# A minibinder for a viral head-to-tail adaptor

The target was a viral head-to-tail adaptor, or possibly one domain of it. Its binding site combined an N-terminal strand, a short helix just after it, and a longer helix further along the chain.

Target sequence: MSITIEFDNPEEALLLIDGLTANSHAQFQMKTDILAKIHRAILVNRLYHEWRTIEGFPSYQINGGGSIRTKRRYEYLPITTTFGEPVMVDLDDETGYSRRVFWHDVYMKAFPELEN

The starting minibinder, 87 residues long: SPRVRVIFAPSEEDARREVRRARENLDPNIVVIIVWVDEDGDVNVDLVSAGPGPDVDGILRRAKREAPDPEAIVIAALAALGRALAQ

The two are predicted to dock like this:
């Protein structure tokens, strides 16, 4: 899952330089958007390698890329998608009941630093 | 001056795929910059263009010496690449 930033020209990248003044509202907004995308990209990239236990489902873990696997055998779970977007996943809770949960809720609870 | 496309890949494998794709689909009006952070936390940058490009390795080494963390390294490297490409 790659994050892409497009610049119309190389000079737009200069807005990243600390202390360079944006000369218009549009340039200020562009600088803010670029920095936010870089921050999120670096954060996602670091968390891609981190697996966290899913709250309420101790047999499972999720990484920053949104993949879900079992802790015992590292078996990746199918995630129900709609139009290519993850929506639902089936997880066995502590008691062994299979529960269908919203993927986004599981993901954001495990990685609250990715909210925003 | 060319358009600049920066792609943040989530892994080295994805980065290599993006580099290969960019090399196979060269566009003289687009410079593609691929950025990723490896498992060791090191920032990596590759650049694909139809013509001669800036000294990416030198720019990245300087950014790594001067910046305190991976995000700052990326910002410094991209700004320096933008300056070099604007010349």
């Amino acid at each position: 899952m790659s994050i892409t930033i497009e610049f119309d020209n190389p000079e737009e990248a200069l807005l990243l330089i600390d202390g360079l003044t944006a000369n218009s509202h549009a340039q200020f907004q562009m600088k803010t958007d670029i920095l936010a995308k870089i921050h999120r990209a670096i954060l996602v990239n670091r968390l891609y390698h981190e697996w966290r236990t899913i709250e309420g489902f101790p047999s499972y873990q999720i990484n920053g890329g949104g993949s879900i696997r079992t802790k015992r055998r590292y078996e990746y779970l199918p995630i129900t998608t709609t139009f290519g977007e993850p929506v639902m996943v089936d997880l066995d809770d502590e008691t062994g009941y299979s529960r269908r949960v919203f993927w986004h809720d599981v993901y954001m609870k495990a990685f609250p630093e990715l909210e925003n | 001056s060319p358009r600049v496309r920066v792609i943040f890949a989530p892994s080295e494998e994805d980065a290599r795929r993006e580099v290969r794709r960019a090399r196979e689909n060269l566009d003289p009006n687009i410079v593609v910059i691929i950025v990723w952070v490896d498992e060791d936390g090191d920032v990596n940058v590759d650049l694909v263009s139809a013509g001669p490009g800036p000294d990416v390795d030198g720019i990245l080494r300087r950014a790594k010496r001067e910046a305190p963390d991976p995000e700052a390294i990326v910002i410094a490297a991209l700004a320096a690449l933008g300056r070099a490409l604007a010349q």

All structures and binding effects described here were predicted by computation, and none was measured in an experiment.

At the start, the binder's first strand paired with target Ile3 to Phe7, while its third helix lay against both target helices. Each variant was built from the current lead, the best design up to that point.

## The strand pairing and the helix beside it

The first variant had proline in place of Ala9 and glutamate in place of Arg62. Binder Ala9, just past the first strand, hydrogen-bonded through its backbone to target Asn45; Arg62, in the second helix, had no lasting target contact. With these edits, the complex was predicted to form far more readily, and this became the current lead. Pro9 kept the hydrogen bond, and binder Val37 gained contact with target Ile42. Proline restricts the backbone and may have held the loop in its binding shape, although neither edit was tried alone.

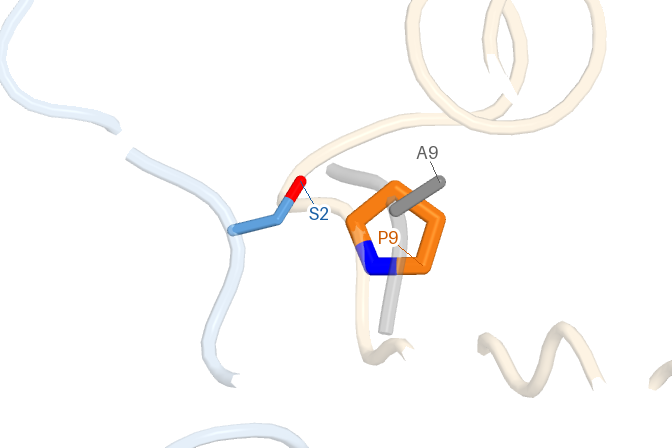
Proline in place of binder Ala9 near target Ser2, with the old side chain gray, the new one orange and the target blue. Throughout, dashed lines are the polar contacts of just the one model drawn; some don't hold up in repeat predictions, and the text doesn't count them.

Next came arginine in place of Asp46, a third-strand residue outside the interface, and lysine in place of Ala79, which touched target Asp18 from the third helix. When the binder carried both, its predicted affinity held about steady, and the lead was kept. Lys79 reached target Ile17 and Asp18, but no salt bridge appeared: opposite charges can be neighbors without pairing.

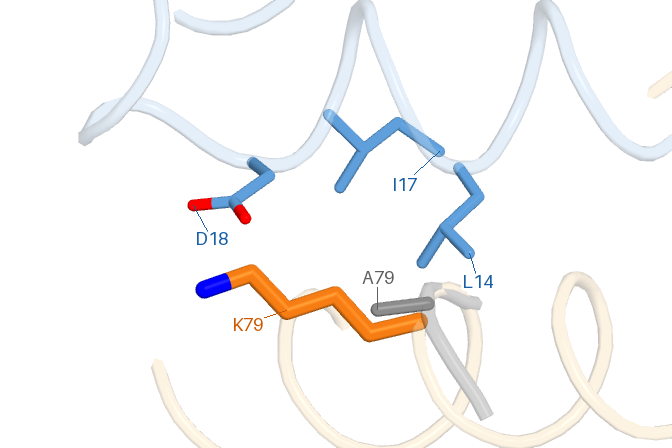
Lysine in place of binder Ala79, with target Leu14, Ile17 and Asp18.

Tyrosine in place of Pro70 and phenylalanine in place of Leu85 altered both ends of the third helix. Pro70 had grazed target Ile42, and Leu85 had rested on target Pro10. The consequence was that predicted binding worsened greatly, and the edits were dropped. The binder could not be placed reliably on the target, so crowding by the larger rings was only a guess.

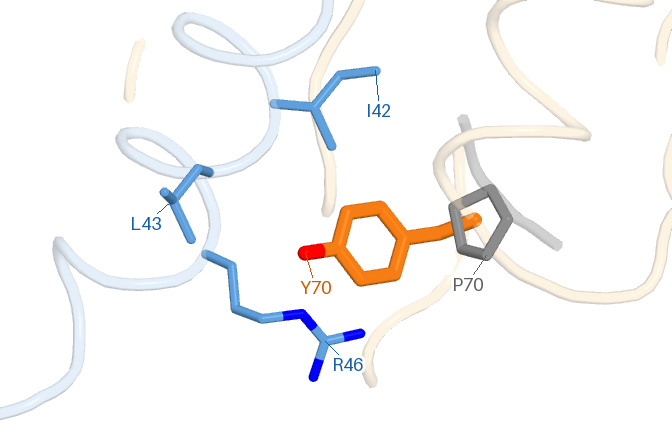
Tyrosine in place of binder Pro70, with target Ile42, Leu43 and Arg46.

Another variant put leucine in place of Phe8 and alanine in place of Pro9. Binder Phe8 lay among target Ile3, Ile5, Ile38 and Ala41, and the Pro9 backbone bonded to target Asn45. With these edits engineered in, the target was expected to find the binder a far looser partner, so the lead stood. The backbone bonds survived, but Leu8 missed target Ile5 and binder Val37 lost target Ile42. A less well filled pocket and a freer loop probably outweighed new contacts elsewhere with target Ser2 and Ile38.

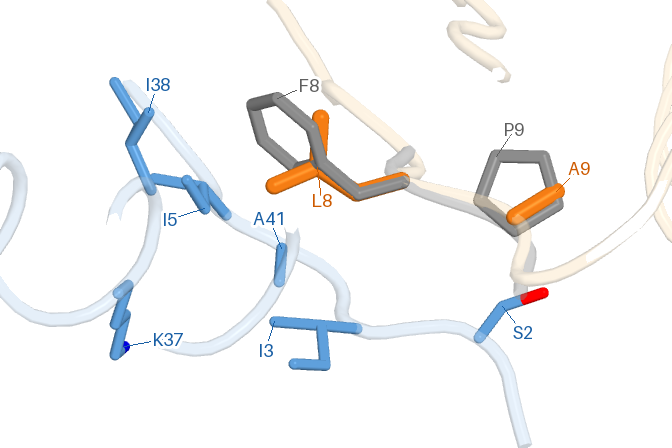
Leucine and alanine in place of binder Phe8 and Pro9, with target Ile3, Ile5, Ile38 and Ala41.

## Around the target's short helix

Consider threonine in place of Pro2 and glycine in place of Arg83. Binder Pro2 touched target Pro10, while Arg83 lay against target Leu14 and formed a salt bridge with Asp18. Relative to the current lead, predicted affinity was lowered, and neither edit was kept. Thr2 only brushed target Asp8 to Pro10, and Gly83 scarcely reached Leu14. Lost packing, the missing salt bridge and glycine's tendency to loosen helices could each have contributed.

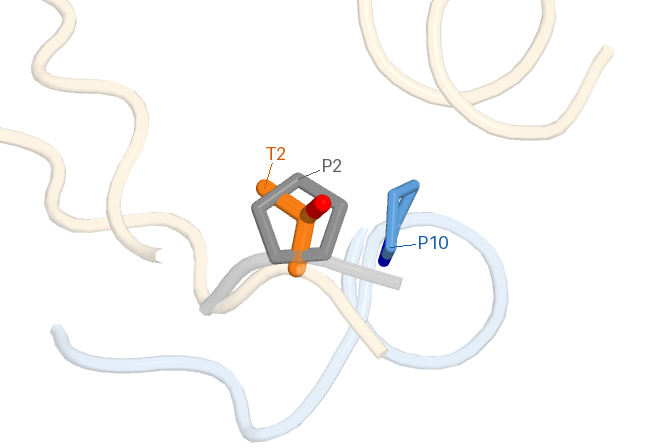
Threonine in place of binder Pro2, with target Pro10.

A variant with isoleucine in place of Leu81 and alanine in place of Gly82 was built next. In the binder's third helix, Leu81 had no regular target contact and Gly82 only skimmed target Pro10. The variant was the stronger binder in the prediction and became the current lead. Ala82 now nestled against target Ala13 and Leu14, while Ile81 stayed out of the interface. The added methyl group plausibly filled a gap and steadied the helix, though Ile81 may also have helped within the fold.

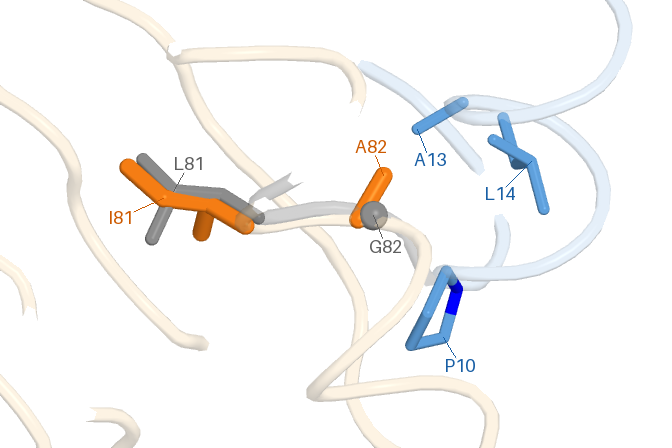
Alanine and isoleucine in place of binder Gly82 and Leu81, with target Pro10, Ala13 and Leu14.

## Along the target's long helix

Alanine in place of Val6 came with methionine in place of Glu71. Binder Val6 paired with the backbone of target Ile5 and touched Phe7; Glu71 hydrogen-bonded to target His39 and touched Ile42. After these edits, the complex was predicted to form about as readily, and the lead stayed. Ala6 kept the pairing but lost Phe7. Met71 gave up the hydrogen bond and spread across target Leu35, Ile38, His39 and Ile42. Gains and losses may have cancelled.

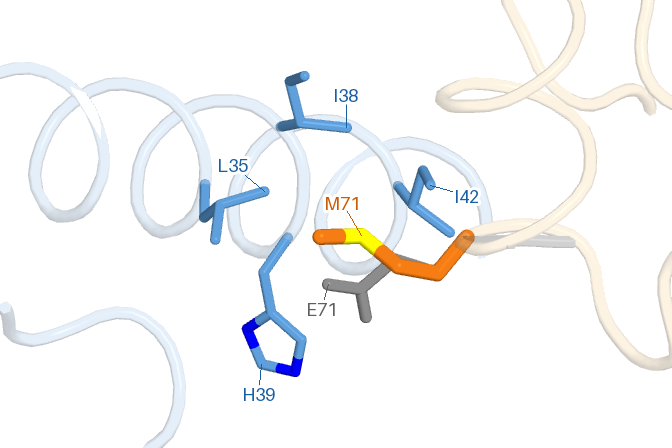
Methionine in place of binder Glu71, with target Leu35, Ile38, His39 and Ile42.

The next edits were methionine in place of Ser1 and isoleucine in place of Val37. Binder Ser1 hydrogen-bonded to target Glu11; Val37, in the second strand, touched target Ile42 and Asn45 and made a backbone bond to the latter. When the binder carried both, its computed affinity fell sharply, and they were discarded. Met1 touched target Pro10 but lost the Glu11 bond, a possible cost. Ile37 kept valine's contacts, so its extra bulk reached no new partner.

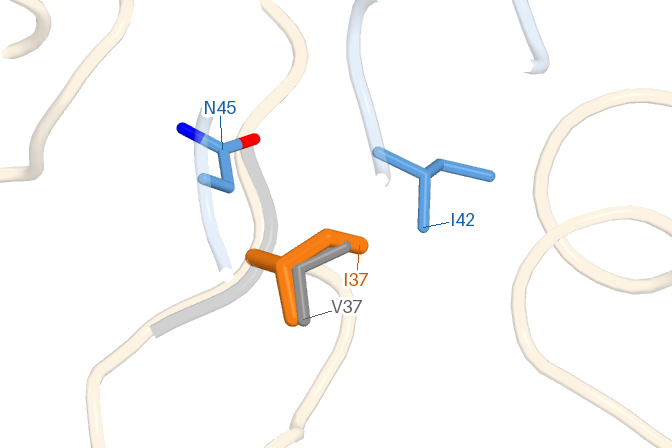
Isoleucine in place of binder Val37, with target Ile42 and Asn45.

Glutamate in place of Pro9 and alanine in place of Glu71 changed residues bonded to target Asn45 and His39, respectively. As a result, modelled binding worsened greatly, and the lead was retained. Glu9 preserved the backbone bond, while Ala71 still touched His39 but lost its hydrogen bond and the Ile42 contact. Unlike methionine, alanine offered no extra packing in exchange, and the loop may also have missed proline's rigidity.

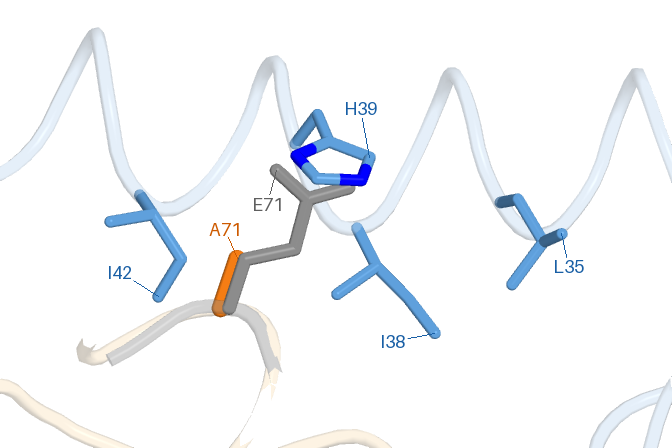
Alanine in place of binder Glu71, with target Leu35, Ile38, His39 and Ile42.

Leucine in place of Phe8 and alanine in place of Pro9 then recurred on the newer lead, where Phe8 still occupied its hydrophobic pocket and Pro9 still bonded to target Asn45. So engineered, the binder was predicted to be a far looser partner for the target and was set aside. Leu8 reached target Lys37 but again lost Ile5, and binder Pro10 exchanged target Tyr48 for Ser2. The repeat suggested that the ring, the proline or both mattered.

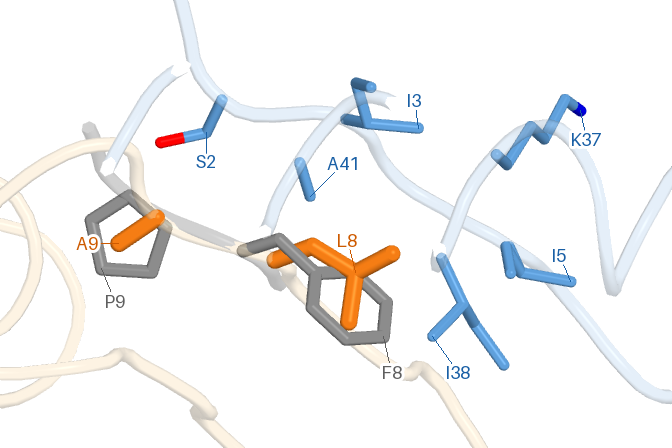
Leucine and alanine in place of binder Phe8 and Pro9, with target Ile3, Ile5, Lys37 and Ile38.

## The chain ends, the strands and their loops

Take lysine in place of Ser1 and leucine in place of Ala86. Binder Ser1 hydrogen-bonded to target Glu11, and Ala86 touched target Pro10 and Glu11. Against the current lead, predicted affinity was neither clearly raised nor lowered, so the edits were not adopted. Lys1 formed a salt bridge with Glu11, and Leu86 kept alanine's partners. A salt bridge at a mobile chain end may have been worth little more than the bond it replaced.

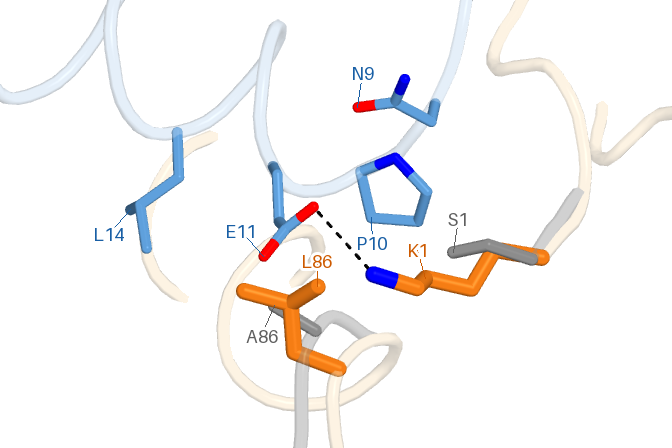
Leucine and lysine in place of binder Ala86 and Ser1, with target Asn9, Pro10, Glu11 and Leu14.

A variant with threonine in place of Pro2 and serine in place of Arg5 was built from the same lead. Binder Pro2 rested on target Pro10; Arg5 lay across target Thr4 and Glu6, forming a salt bridge with the latter. The variant was computed to be the weaker binder and was dropped. Thr2 again made only glancing contacts, and Ser5 held just a hydrogen bond to Glu6. Both Thr2 variants had lost ground, which hinted at a role for proline's packing, but each had also lost an arginine.

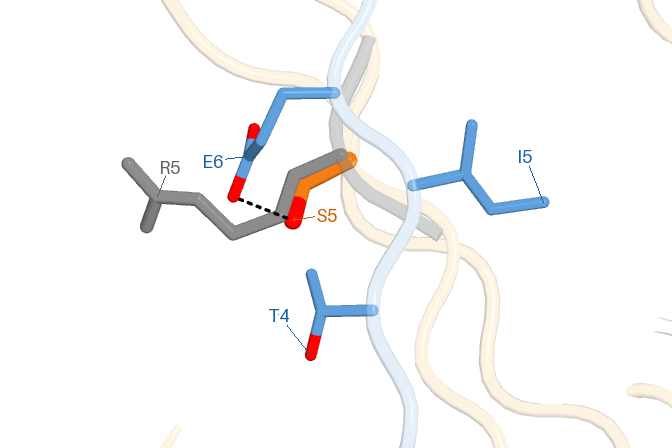
Serine in place of binder Arg5, with target Thr4, Ile5 and Glu6.

Isoleucine in place of Val37, which sat against target Ile42 and Asn45, was paired with glutamate in place of Gly53, a loop residue with no persistent target contact. With these edits, the complex was predicted to form less readily, and the lead remained. The contacts were unchanged and did not explain the result. Ile37 had now appeared in two poorer variants, suggesting a site sized for valine, though losing glycine could have strained the loop.

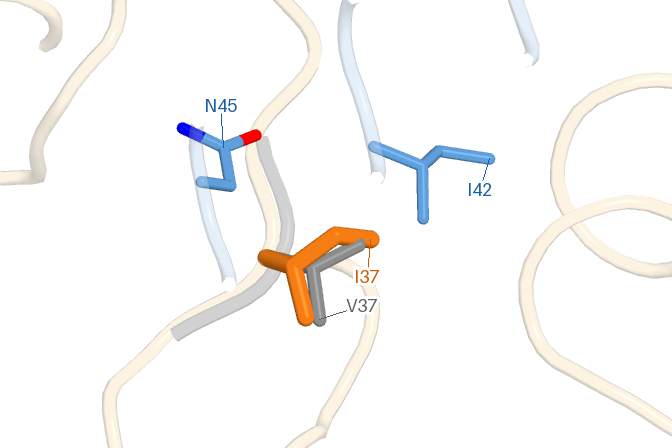
Isoleucine in place of binder Val37, beside target Ile42 and Asn45.

Glutamine went in place of both Arg5, the salt-bridge partner of target Glu6, and Glu39, a loop residue touching target His49. With the binder carrying both, its expected affinity held roughly steady, and the lead did not change. Gln5 hydrogen-bonded to Glu6 and, unlike serine, still reached target Thr4; Gln39 kept His49. Reach may therefore have mattered more than charge at binder position 5.

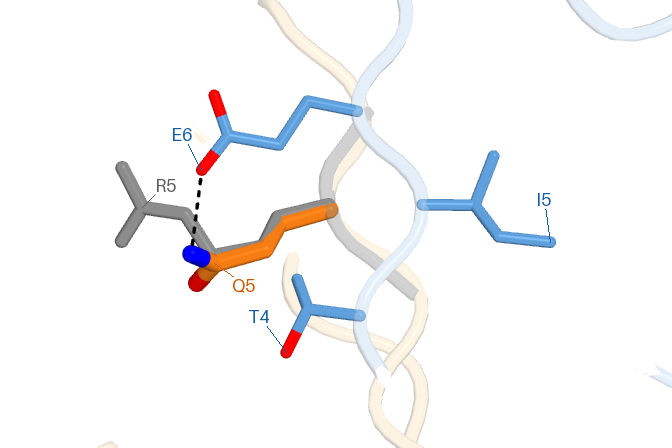
Glutamine in place of binder Arg5, with target Thr4, Ile5 and Glu6.

Threonine in place of Arg3 accompanied glutamate in place of binder Pro10. Arg3 touched target Asp8, while the proline lay against target Met1 and Tyr48 and made a backbone bond to Asn45. The predicted consequence was worse binding, and both edits were left behind. Thr3 shifted to target Glu6. Glu10 kept proline's partners, adding target Val44 and a hydrogen bond to the Met1 backbone. Loop flexibility or the lost Asp8 contact may have outweighed these additions.

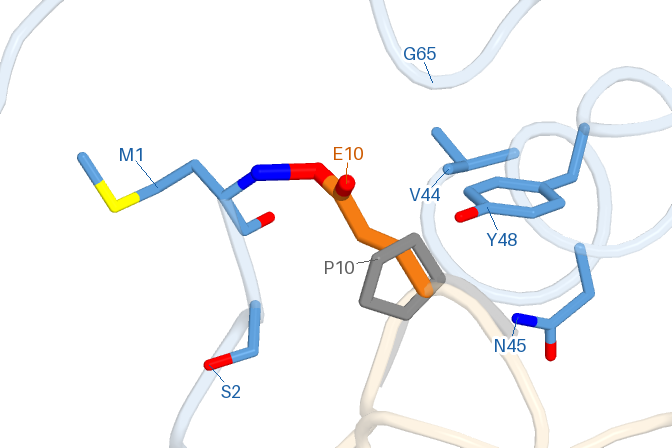
Glutamate in place of binder Pro10, with target Met1, Val44, Asn45 and Tyr48.

Tyrosine in place of Phe8, in the pocket between the target's strand and long helix, came with proline in place of Ala79, beside target Asp18. Once these were engineered in, the target was expected to find the binder a much looser partner, and the lead stood. Tyr8 kept the ring's contacts and Pro79 touched target Ile17, but binder Glu71 lost target Ile42 and binder Ala86 lost target Pro10. Proline probably distorted the third helix, although burying tyrosine's hydroxyl could also have been costly.

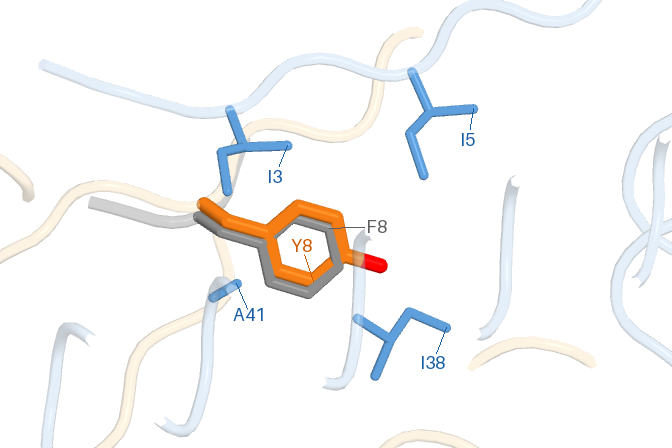
Tyrosine in place of binder Phe8, with target Ile3, Ile5, Ile38 and Ala41.

## The interface as a whole

The best design came from the sixth variant and carried Pro9, Glu62, Ile81 and Ala82. It was predicted to bind far better than the start, with a confidently modelled interface.

Final sequence: SPRVRVIFPPSEEDARREVRRARENLDPNIVVIIVWVDEDGDVNVDLVSAGPGPDVDGILREAKREAPDPEAIVIAALAAIARALAQ

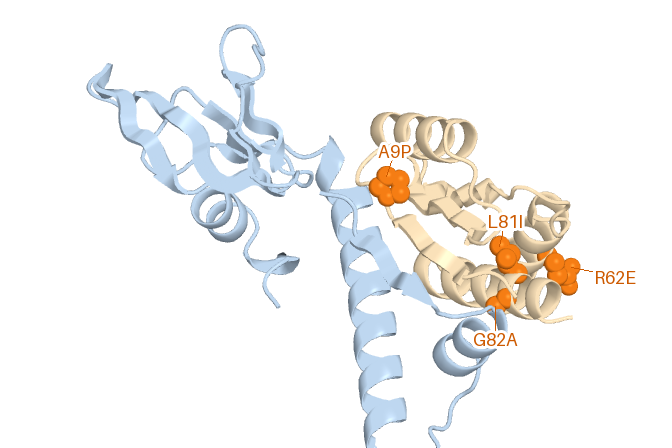
The final complex, with the target pale blue, the binder pale orange and side chains that differ from the start as orange spheres.

The predictions favored a binder strand that paired with the target through Val4, Val6 and Phe8, with the phenylalanine ring among target Ile3, Ile5, Ile38 and Ala41. They favored a long polar side chain at binder position 5, prolines at 2, 9 and 10, and a compact valine at 37 against target Ile42 and Asn45.

On the binder's third helix, they favored a side chain at 71 long enough to reach target His39 and Ile42, alanine at 82 against target Ala13 and Leu14, and arginine at 83 beside target Asp18. Because the edits came in pairs, each of these preferences remained an inference.

The changes to avoid, by the same predictions, were proline or glycine within that helix, bulky rings at both its ends, and a smaller side chain at position 8 together with a more flexible loop after it.